Shaping a minibinder against a Leeuwenhoekiella four helix bundle protein

A phenylalanine, paired with another in a loop, is the landmark of this site on a four helix bundle protein from Leeuwenhoekiella. Nearby, the target's helices present leucine, isoleucine and tyrosine side chains. All structures and binding effects here are model predictions, and experiments might show something different.

Target sequence: MESFRINARDNLLLEIIAYQIATDQSDYFNRYKRSLHLYESYLFEKLFKMKRASNNLIEGILKRNKFKFLNSSRDTFFKMETHTISNYKGHSIKKYENQKFEVLLNYLNQLENKALQKALFDQLTRINQFVNGLETYHLNRSYVE

Starting minibinder, 83 residues: MPKFSATIETDEDLAAAHQALVDYFVENRGLDEGDARLVAAFVLVQGLFIDTAGDEAFDVRREDGKIHLTIDLEEIFIPFLER

The two are predicted to dock like this:
Amino acid sequence: MESFRINARDNLLLEIIAYQIATDQSDYFNRYKRSLHLYESYLFEKLFKMKRASNNLIEGILKRNKFKFLNSSRDTFFKMETHTISNYKGHSIKKYENQKFEVLLNYLNQLENKALQKALFDQLTRINQFVNGLETYHLNRSYVE
Amino acid sequence: MPKFSATIETDEDLAAAHQALVDYFVENRGLDEGDARLVAAFVLVQGLFIDTAGDEAFDVRREDGKIHLTIDLEEIFIPFLER
């Protein structure tokens, strides 16, 4: 099991990717807990679990390579990360996840370990495919507190 | 006005630069280790691997397989540090 040995560069990139996923994981879990609609409860639970699975993969890689894993649910805003695509607007989960996928690709494409790059790409693509394959009107509706 | 400088040639250089920034954020900005690691990672990835053209906080010079990075740590925007 040596396919995901990583260097310091890939470690930094994975921490950023994991943070972005963990923020979504926390948000979807909270929306799942607050959902009053069975259909939306199913949607948010599924998204939460897919984000969790992606983060568990990254956690395993970082721990195996003796890097610390940051499991933060903290909502942090940085100047170099000040694009608005990480802010949920309440209009469309499909649009949000498509934009999130594009943001994550910017970091993913910088990975030196190409086997790792492909494994993460495949994982993130599954989330994107799930969202794009759903009934648009019913699944793009969101609840704003 | 702290300016952080590092010359990155090897994986060890990058790891050292990351730890130095972590130490700075813990000791001088009051971040816990987890937050400091994340902020340090964002700062380094932005300076080294993302296009910084026009961002005055970053000075990146590439020479002979080395990257000479200088960051004005007071000009980068970190919202939770502004509270």

In the starting model, the binder's first helix meets target N7, A8, R9 and L12. Its second helix lies across target L12, L13, I16 and Y19, and its third reaches the target's phenylalanine pair, F77 and F78. Every replacement is in the binder, and each trial is compared with the current lead, the best design up to that point.

Problem: What does F80R do in the binder's third helix?

Solution: It is expected to hurt, so F80 stays. The phenylalanine only grazes target T76, and the arginine only grazes target F78. Such light contacts explain little, though a charge may be a poor substitute for a ring beside this aromatic loop.

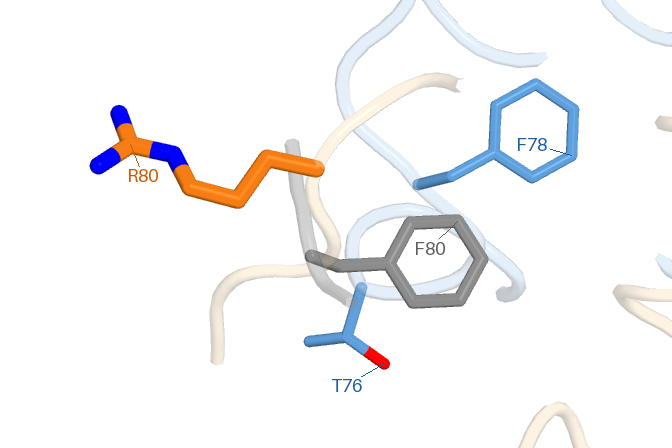
F80R near target T76 and F78, with the old side chain gray, the new one orange and target residues blue. Here and below, any dashes link polar atoms that lie close in one sampled model; the text goes by what most predictions agree on, which may be fewer bonds.

Problem: How does L14P/F42L/V45N fare across the first two helices?

Solution: The trio is predicted to be very harmful, leaving no reliable binding arrangement. In the current lead, L14 rests on target A8, R9 and L12, F42 on target I16 and Y19, and V45 on target L12, L13, I16 and Y107. Proline can disrupt a helix, leucine removes a ring, and asparagine puts a polar group into an oily patch. Any of these could contribute.

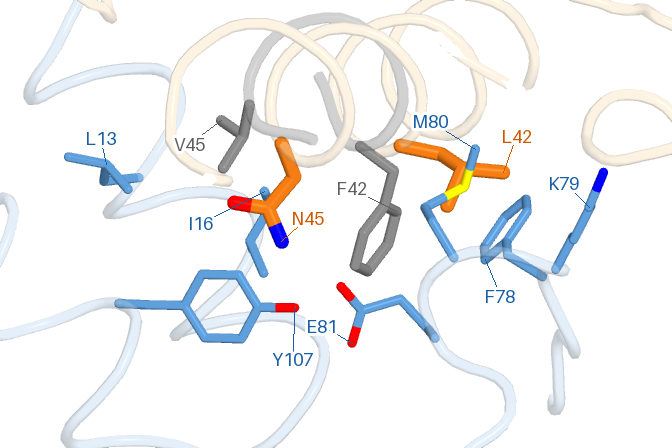
V45N and F42L laid onto the earlier pose, with target residues including L13, I16, M80 and Y107.

Problem: Does I78V, in the third helix, make a difference?

Solution: It is expected to help, and V78 joins the current lead. Neither isoleucine nor the smaller valine holds a steady contact with the target, but binder F42 gains one with target M80. The benefit may be indirect, through the way the binder's helices settle together.

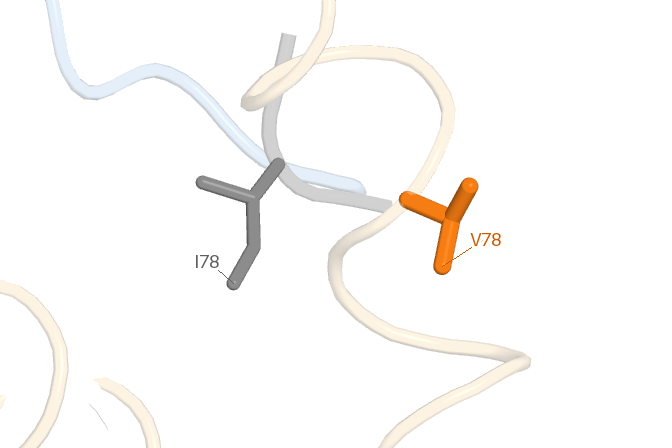
I78V with the old binder laid onto the new pose and no target residue close enough to draw.

Problem: What follows from Q46L in the second helix?

Solution: This replacement is expected to hurt badly. Glutamine lies against target M80, whereas the leucine variant cannot be placed with confidence. Leucine might seem a natural partner for methionine, but it lacks glutamine's hydrogen bonding tip, which this position may need.

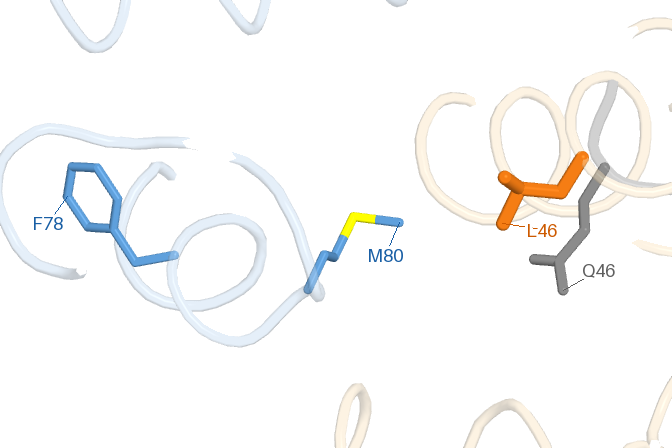
Q46L beside target F78 and M80.

Problem: And V43A, a turn earlier on that helix?

Solution: Alanine is predicted to be helpful and is carried forward with V78. Valine has no lasting target contact, yet alanine nestles against target F78. Binder D11 also gains a hydrogen bond to the backbone of target R9. A smaller side chain plausibly lets the target's ring approach, and alanine suits a helix better than valine does.

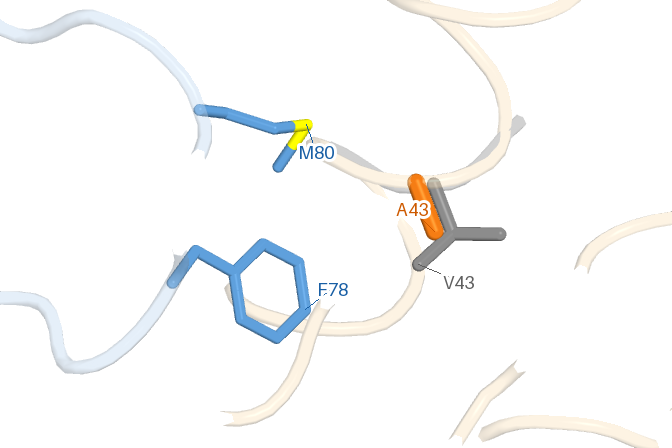
V43A beside target F78 and M80.

Problem: How does the second helix take Q46E?

Solution: It is predicted to be harmless but no better, so Q46 remains. Glutamine's contact with target M80 gives way to a hydrogen bond from glutamate to target Y107, while binder F42 loses touch with target T82. The gain and losses may roughly cancel.

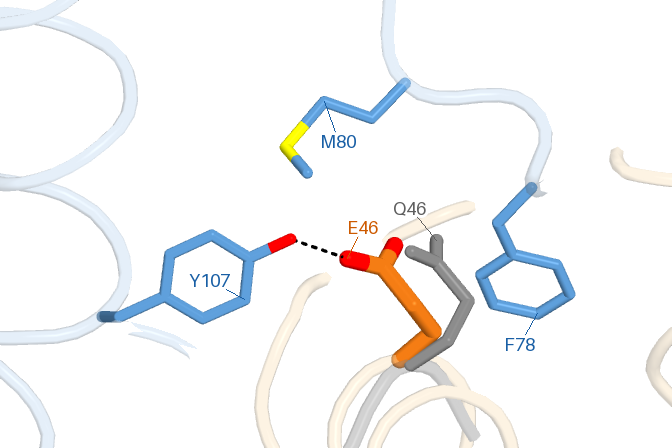
Q46E with target F78, M80 and Y107.

Problem: What is the effect of L14K/A43E/R83Q?

Solution: Together they are expected to hurt severely, and no dependable complex emerges. L14 had covered target A8, R9 and L12, and A43 had met target F78, so both nonpolar contacts now receive a charge. That seems a likelier cause than changing the binder's terminal R83, which has no steady partner, but the trial does not separate them.

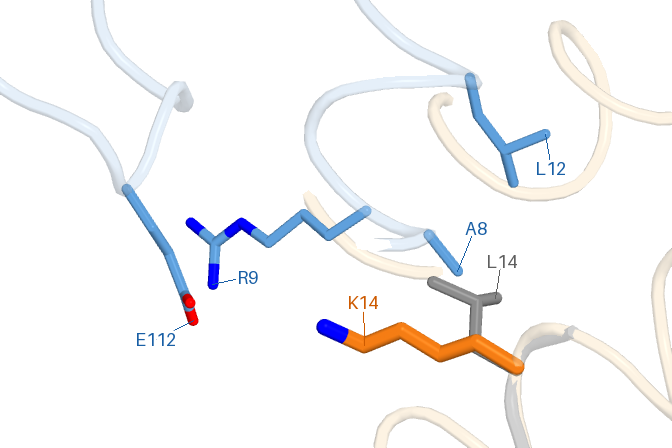
L14K laid onto the earlier pose, near target A8, R9, L12 and E112.

Problem: What happens when A15F adds a ring to the first helix?

Solution: The ring is predicted to be harmful. Alanine just brushes target A8, while phenylalanine presses on both A8 and target F67. However, binder D11 loses its hydrogen bond to the target's R9 backbone, and binder F42 leaves target T82. Extra bulk here may disturb the fit elsewhere.

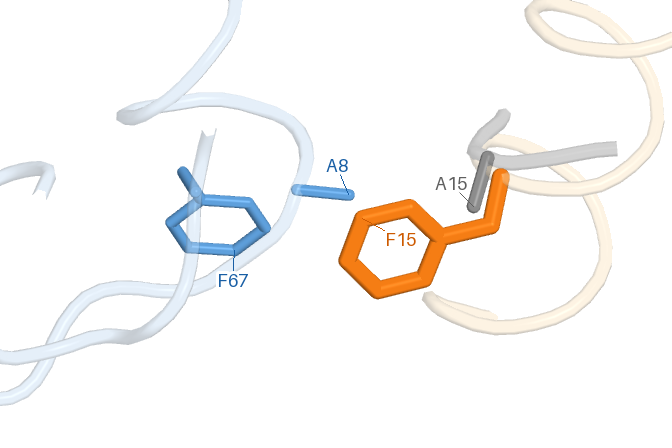
A15F beside target A8 and F67.

Problem: Does I76T matter in the third helix?

Solution: It is expected to make little difference, and the current lead stands. Isoleucine leans on target F78, whereas threonine only skims target K79. This particular contact with the ring appears dispensable.

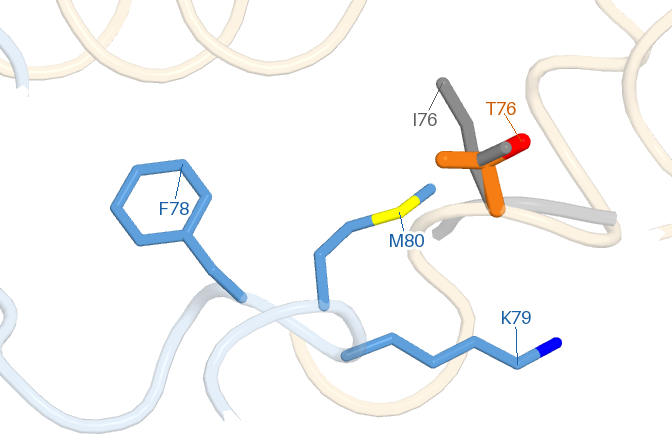
I76T with target F78, K79 and M80.

Problem: How does E33P/L38A/V39L play out along the second helix?

Solution: The set is predicted to be very harmful, with no convincing placement on the target. In the current lead, E33 forms a salt bridge with target K68 and touches target L70, L38 meets target Y19, and V39 meets target F77 and F78. Proline removes the charge, alanine shortens a hydrophobic contact and leucine reshapes another. Their separate effects are unknown.

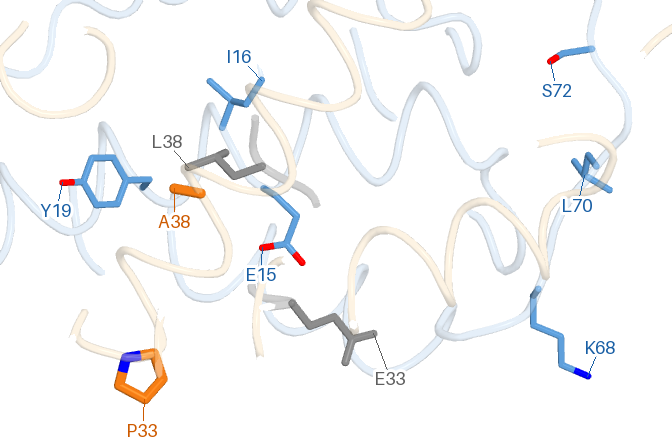
L38A and E33P with target residues including Y19, K68 and L70.

Problem: What comes of A41I/I50L/F77L, all swaps between nonpolar residues?

Solution: They are expected to hurt a great deal. Binder position 41 goes from touching target L12 and I16 to touching L12, E15 and L70. Position 50 trades a faint contact with target N106 for one with Y107, and binder position 77 loses the target's own F77. The binder shifts, gaining contacts with target F67 and F69 but parting its H18 from target L12. Crowding at position 41 is one possible cause.

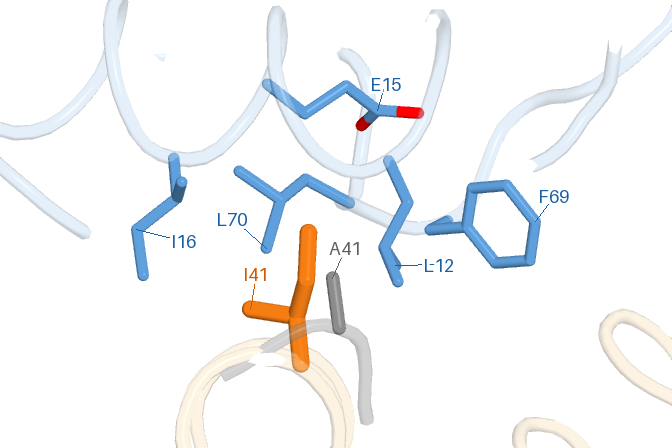
A41I among target L12, E15, I16, F69 and L70.

Problem: What about D11E/A41G/E75D, with a replacement in each helix?

Solution: This combination is predicted to be highly harmful, and its position on the target is uncertain. D11 had hydrogen bonded to the backbone of target A8 and R9, A41 had touched target L12 and I16, and E75 had formed a salt bridge with target K79. The acidic swaps preserve charge but alter reach, while glycine removes a methyl group and may loosen the helix.

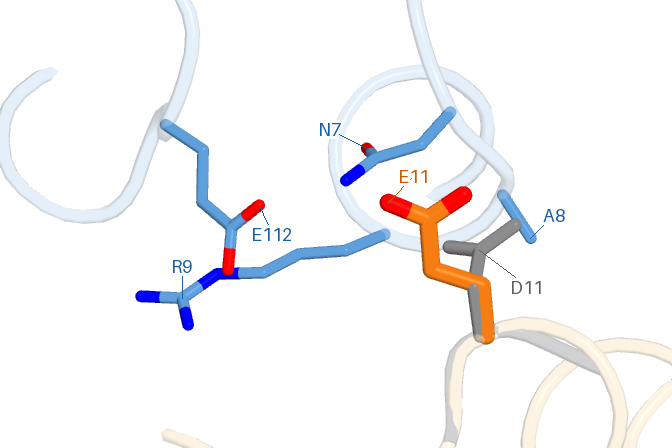
D11E laid onto the earlier pose, near target N7, A8, R9 and E112.

Problem: How does the third helix respond to I76W?

Solution: Tryptophan is predicted to be harmless, with no advantage, and is not kept. It lies against target M80 where isoleucine lay against target F78. Meanwhile binder D35 exchanges its hydrogen bond to target S72 and salt bridge to target R74 for contacts with target S73 and F77, apparently an even trade.

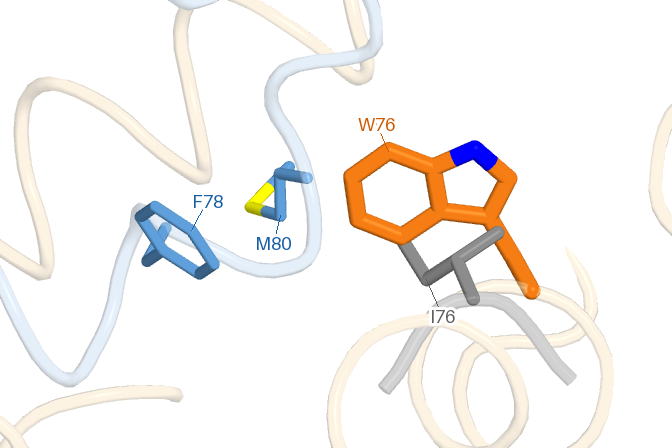
I76W beside target F78 and M80.

Problem: And I76E, at the same position?

Solution: Glutamate is expected to hurt. It gives up isoleucine's contact with target F78 and finds no steady substitute. Binder A41 also loses target I16, F42 loses target F78, and D11 loses its bond to the target's R9 backbone. Since threonine and tryptophan are both tolerated here, negative charge is a likelier explanation than size.

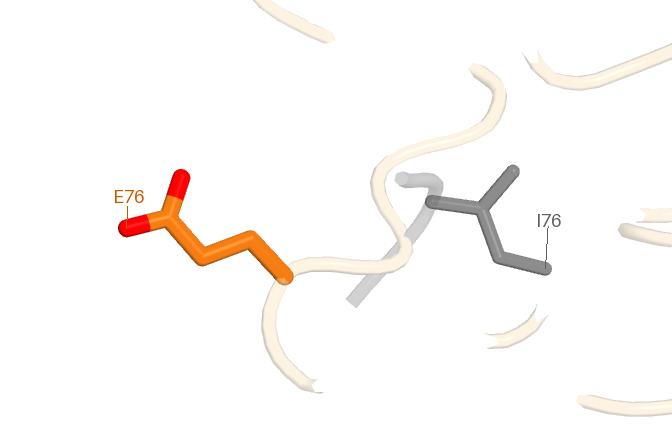
I76E with the old binder laid onto the new pose and no target residue within drawing range.

Problem: What does A15L/F42G/F80Y do to the design?

Solution: It is expected to hurt greatly. F42 had spanned target I16, Y19, F78 and T82, and glycine scarcely reaches I16. The binder moves, with its L15 against target A8 and its Y80 leaving target F77 for E81, T82 and H83, including a hydrogen bond to the H83 backbone. These additions may be unable to make up for the missing central ring.

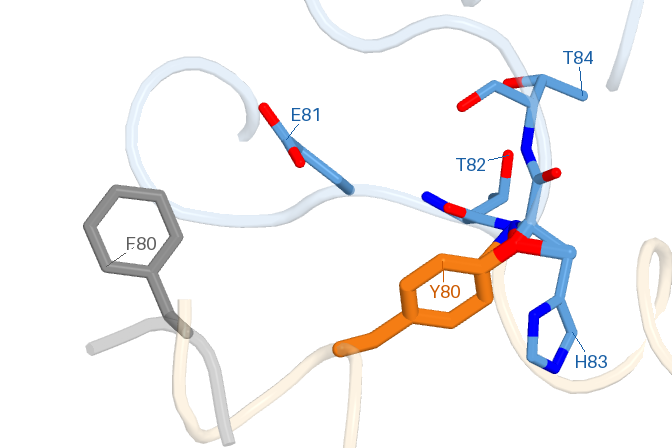
F80Y with the old binder laid onto the new pose, near target E81, T82, H83 and T84.

Problem: Where does D35M/F42V/R83W rank?

Solution: It is predicted to be harmful. Methionine touches target F77 but forfeits aspartate's hydrogen bond to target S72 and salt bridge to target R74. Valine keeps only target I16 from F42's partners, and W83 reaches target Q20 where arginine had no steady contact. The binder shifts, and its E33 separates from target K68 and L70. Reduced coverage at position 42 is again a suspect, though not an isolated one.

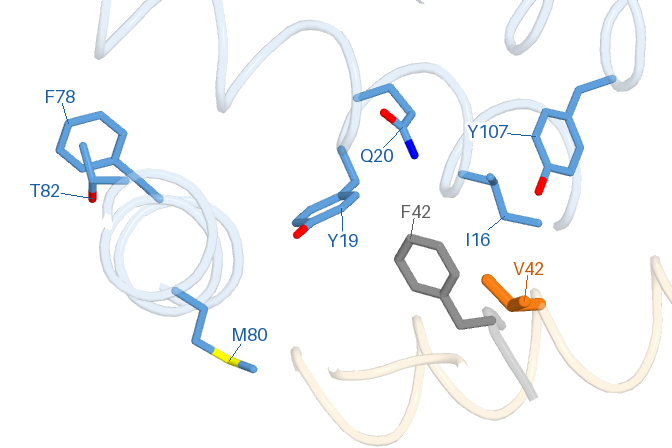
F42V with target residues including I16, Y19, F78 and T82.

Problem: What results from D32S/Q46W/I67A?

Solution: The set is expected to help, and all three replacements enter the current lead. W46 keeps glutamine's contact with target M80 and adds a hydrogen bond to target Y107. Binder positions 32, in a loop, and 67, in a strand, have no steady target contact before or after.

The binder also repositions. Its D11 meets target F67, its L14 meets target F69 and its H18 bonds to the F69 backbone. In exchange, D11 loses its bond to target R9, H18 leaves target L12 and E33 leaves target K68. Tryptophan offers both a broad surface and a polar NH, which fits glutamine and glutamate being tolerated where leucine is not. Still, the credit belongs to the set.

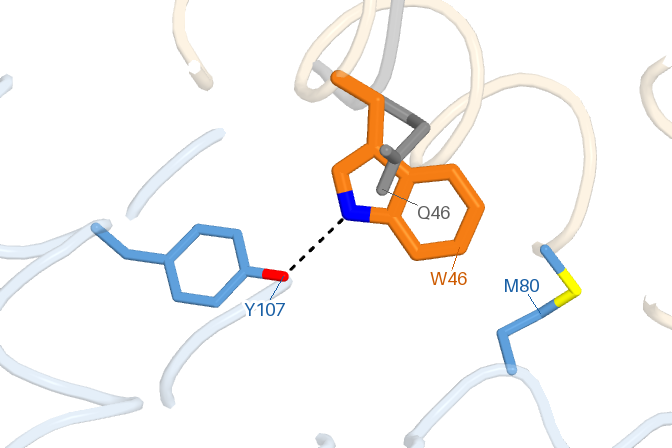
Q46W with target M80 and Y107.

Problem: How does L44Y sit in the second helix?

Solution: Tyrosine is predicted to be very harmful. Leucine makes only glancing contact with target L12, yet the variant has no trustworthy bound arrangement. That contact hardly explains the result, but the larger ring may lack room.

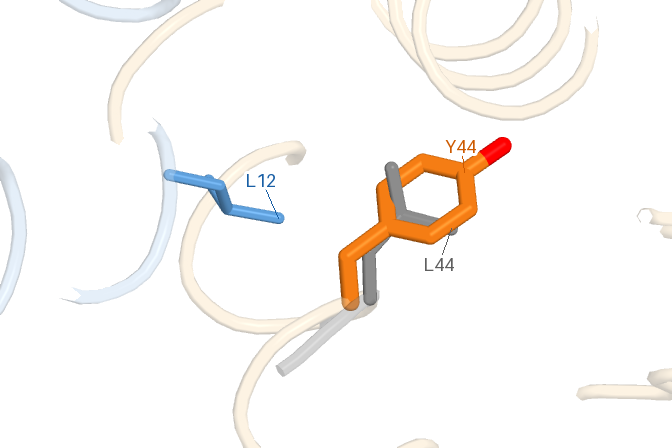
L44Y laid onto the earlier pose, beside target L12.

Problem: What changes with H18L/R37I/F49Y?

Solution: These replacements are expected to hurt substantially and are not kept. H18 had hydrogen bonded to the backbone of target F69, and R37 to target N71 and the backbone of K68 and F69. In the shifted complex, L18 touches target L12 and F67, and I37 touches target L70, but neither side chain can hydrogen bond. Y49 retains target R9 while losing F49's contacts with target L13 and Q110. Both the lost bonds and the reduced packing may matter.

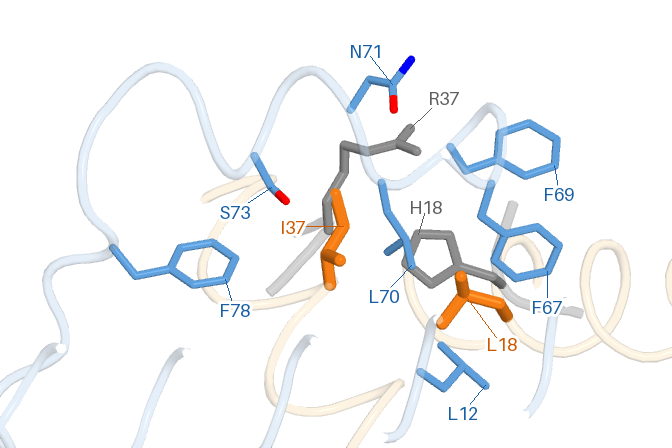
R37I and H18L with target residues including L12, F67, F69, L70 and N71.

The best design overall carries D32S/V43A/Q46W/I67A/I78V, which together are expected to help greatly compared with the start.

Final sequence: MPKFSATIETDEDLAAAHQALVDYFVENRGLSEGDARLVAAFALVWGLFIDTAGDEAFDVRREDGKAHLTIDLEEIFVPFLER

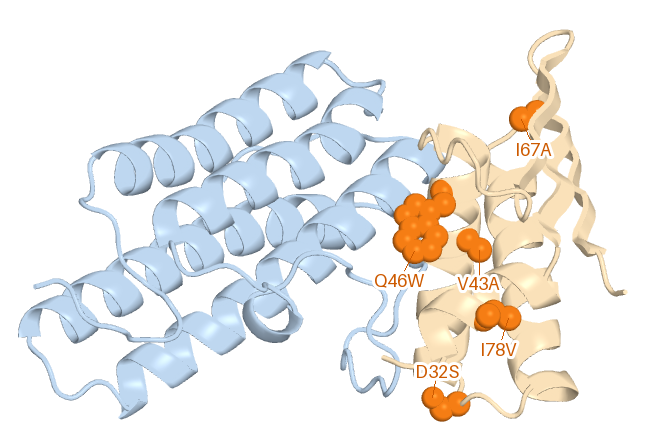
The whole final complex, with the target pale blue, the binder pale orange and side chains that differ from the start as orange spheres.

The predictions favor a binder whose second helix presents a broad hydrophobic face. In the confidently modelled final interface, L38 and F42 bridge target Y19 and M80, V45 fits among target L12, L13, I16 and Y107, and F49 covers target R9, L13 and Q110. Position 46 appears to want a side chain that can hydrogen bond, with tryptophan reaching both target M80 and Y107. Smaller residues are favored at binder positions 43 and 78, where alanine and valine are each predicted to help as single replacements.

Around that face, the models favor nonpolar L14 against target L12 and F69, along with polar side chains that engage the target's backbone: D11 at target A8, H18 and R37 at target F69, and D35 at target F77 and F78. The evidence for these positions comes from contacts and combined replacements, so their individual weights are uncertain.

The predictions argue against leucine at binder position 46, large rings at 15 and 44, glutamate at 76 and arginine at 80. More tentatively, they discourage shrinking F42, putting proline or glycine into the contact helices, and placing polar or charged groups at positions 14, 43 and 45, which face the target's hydrophobic side chains.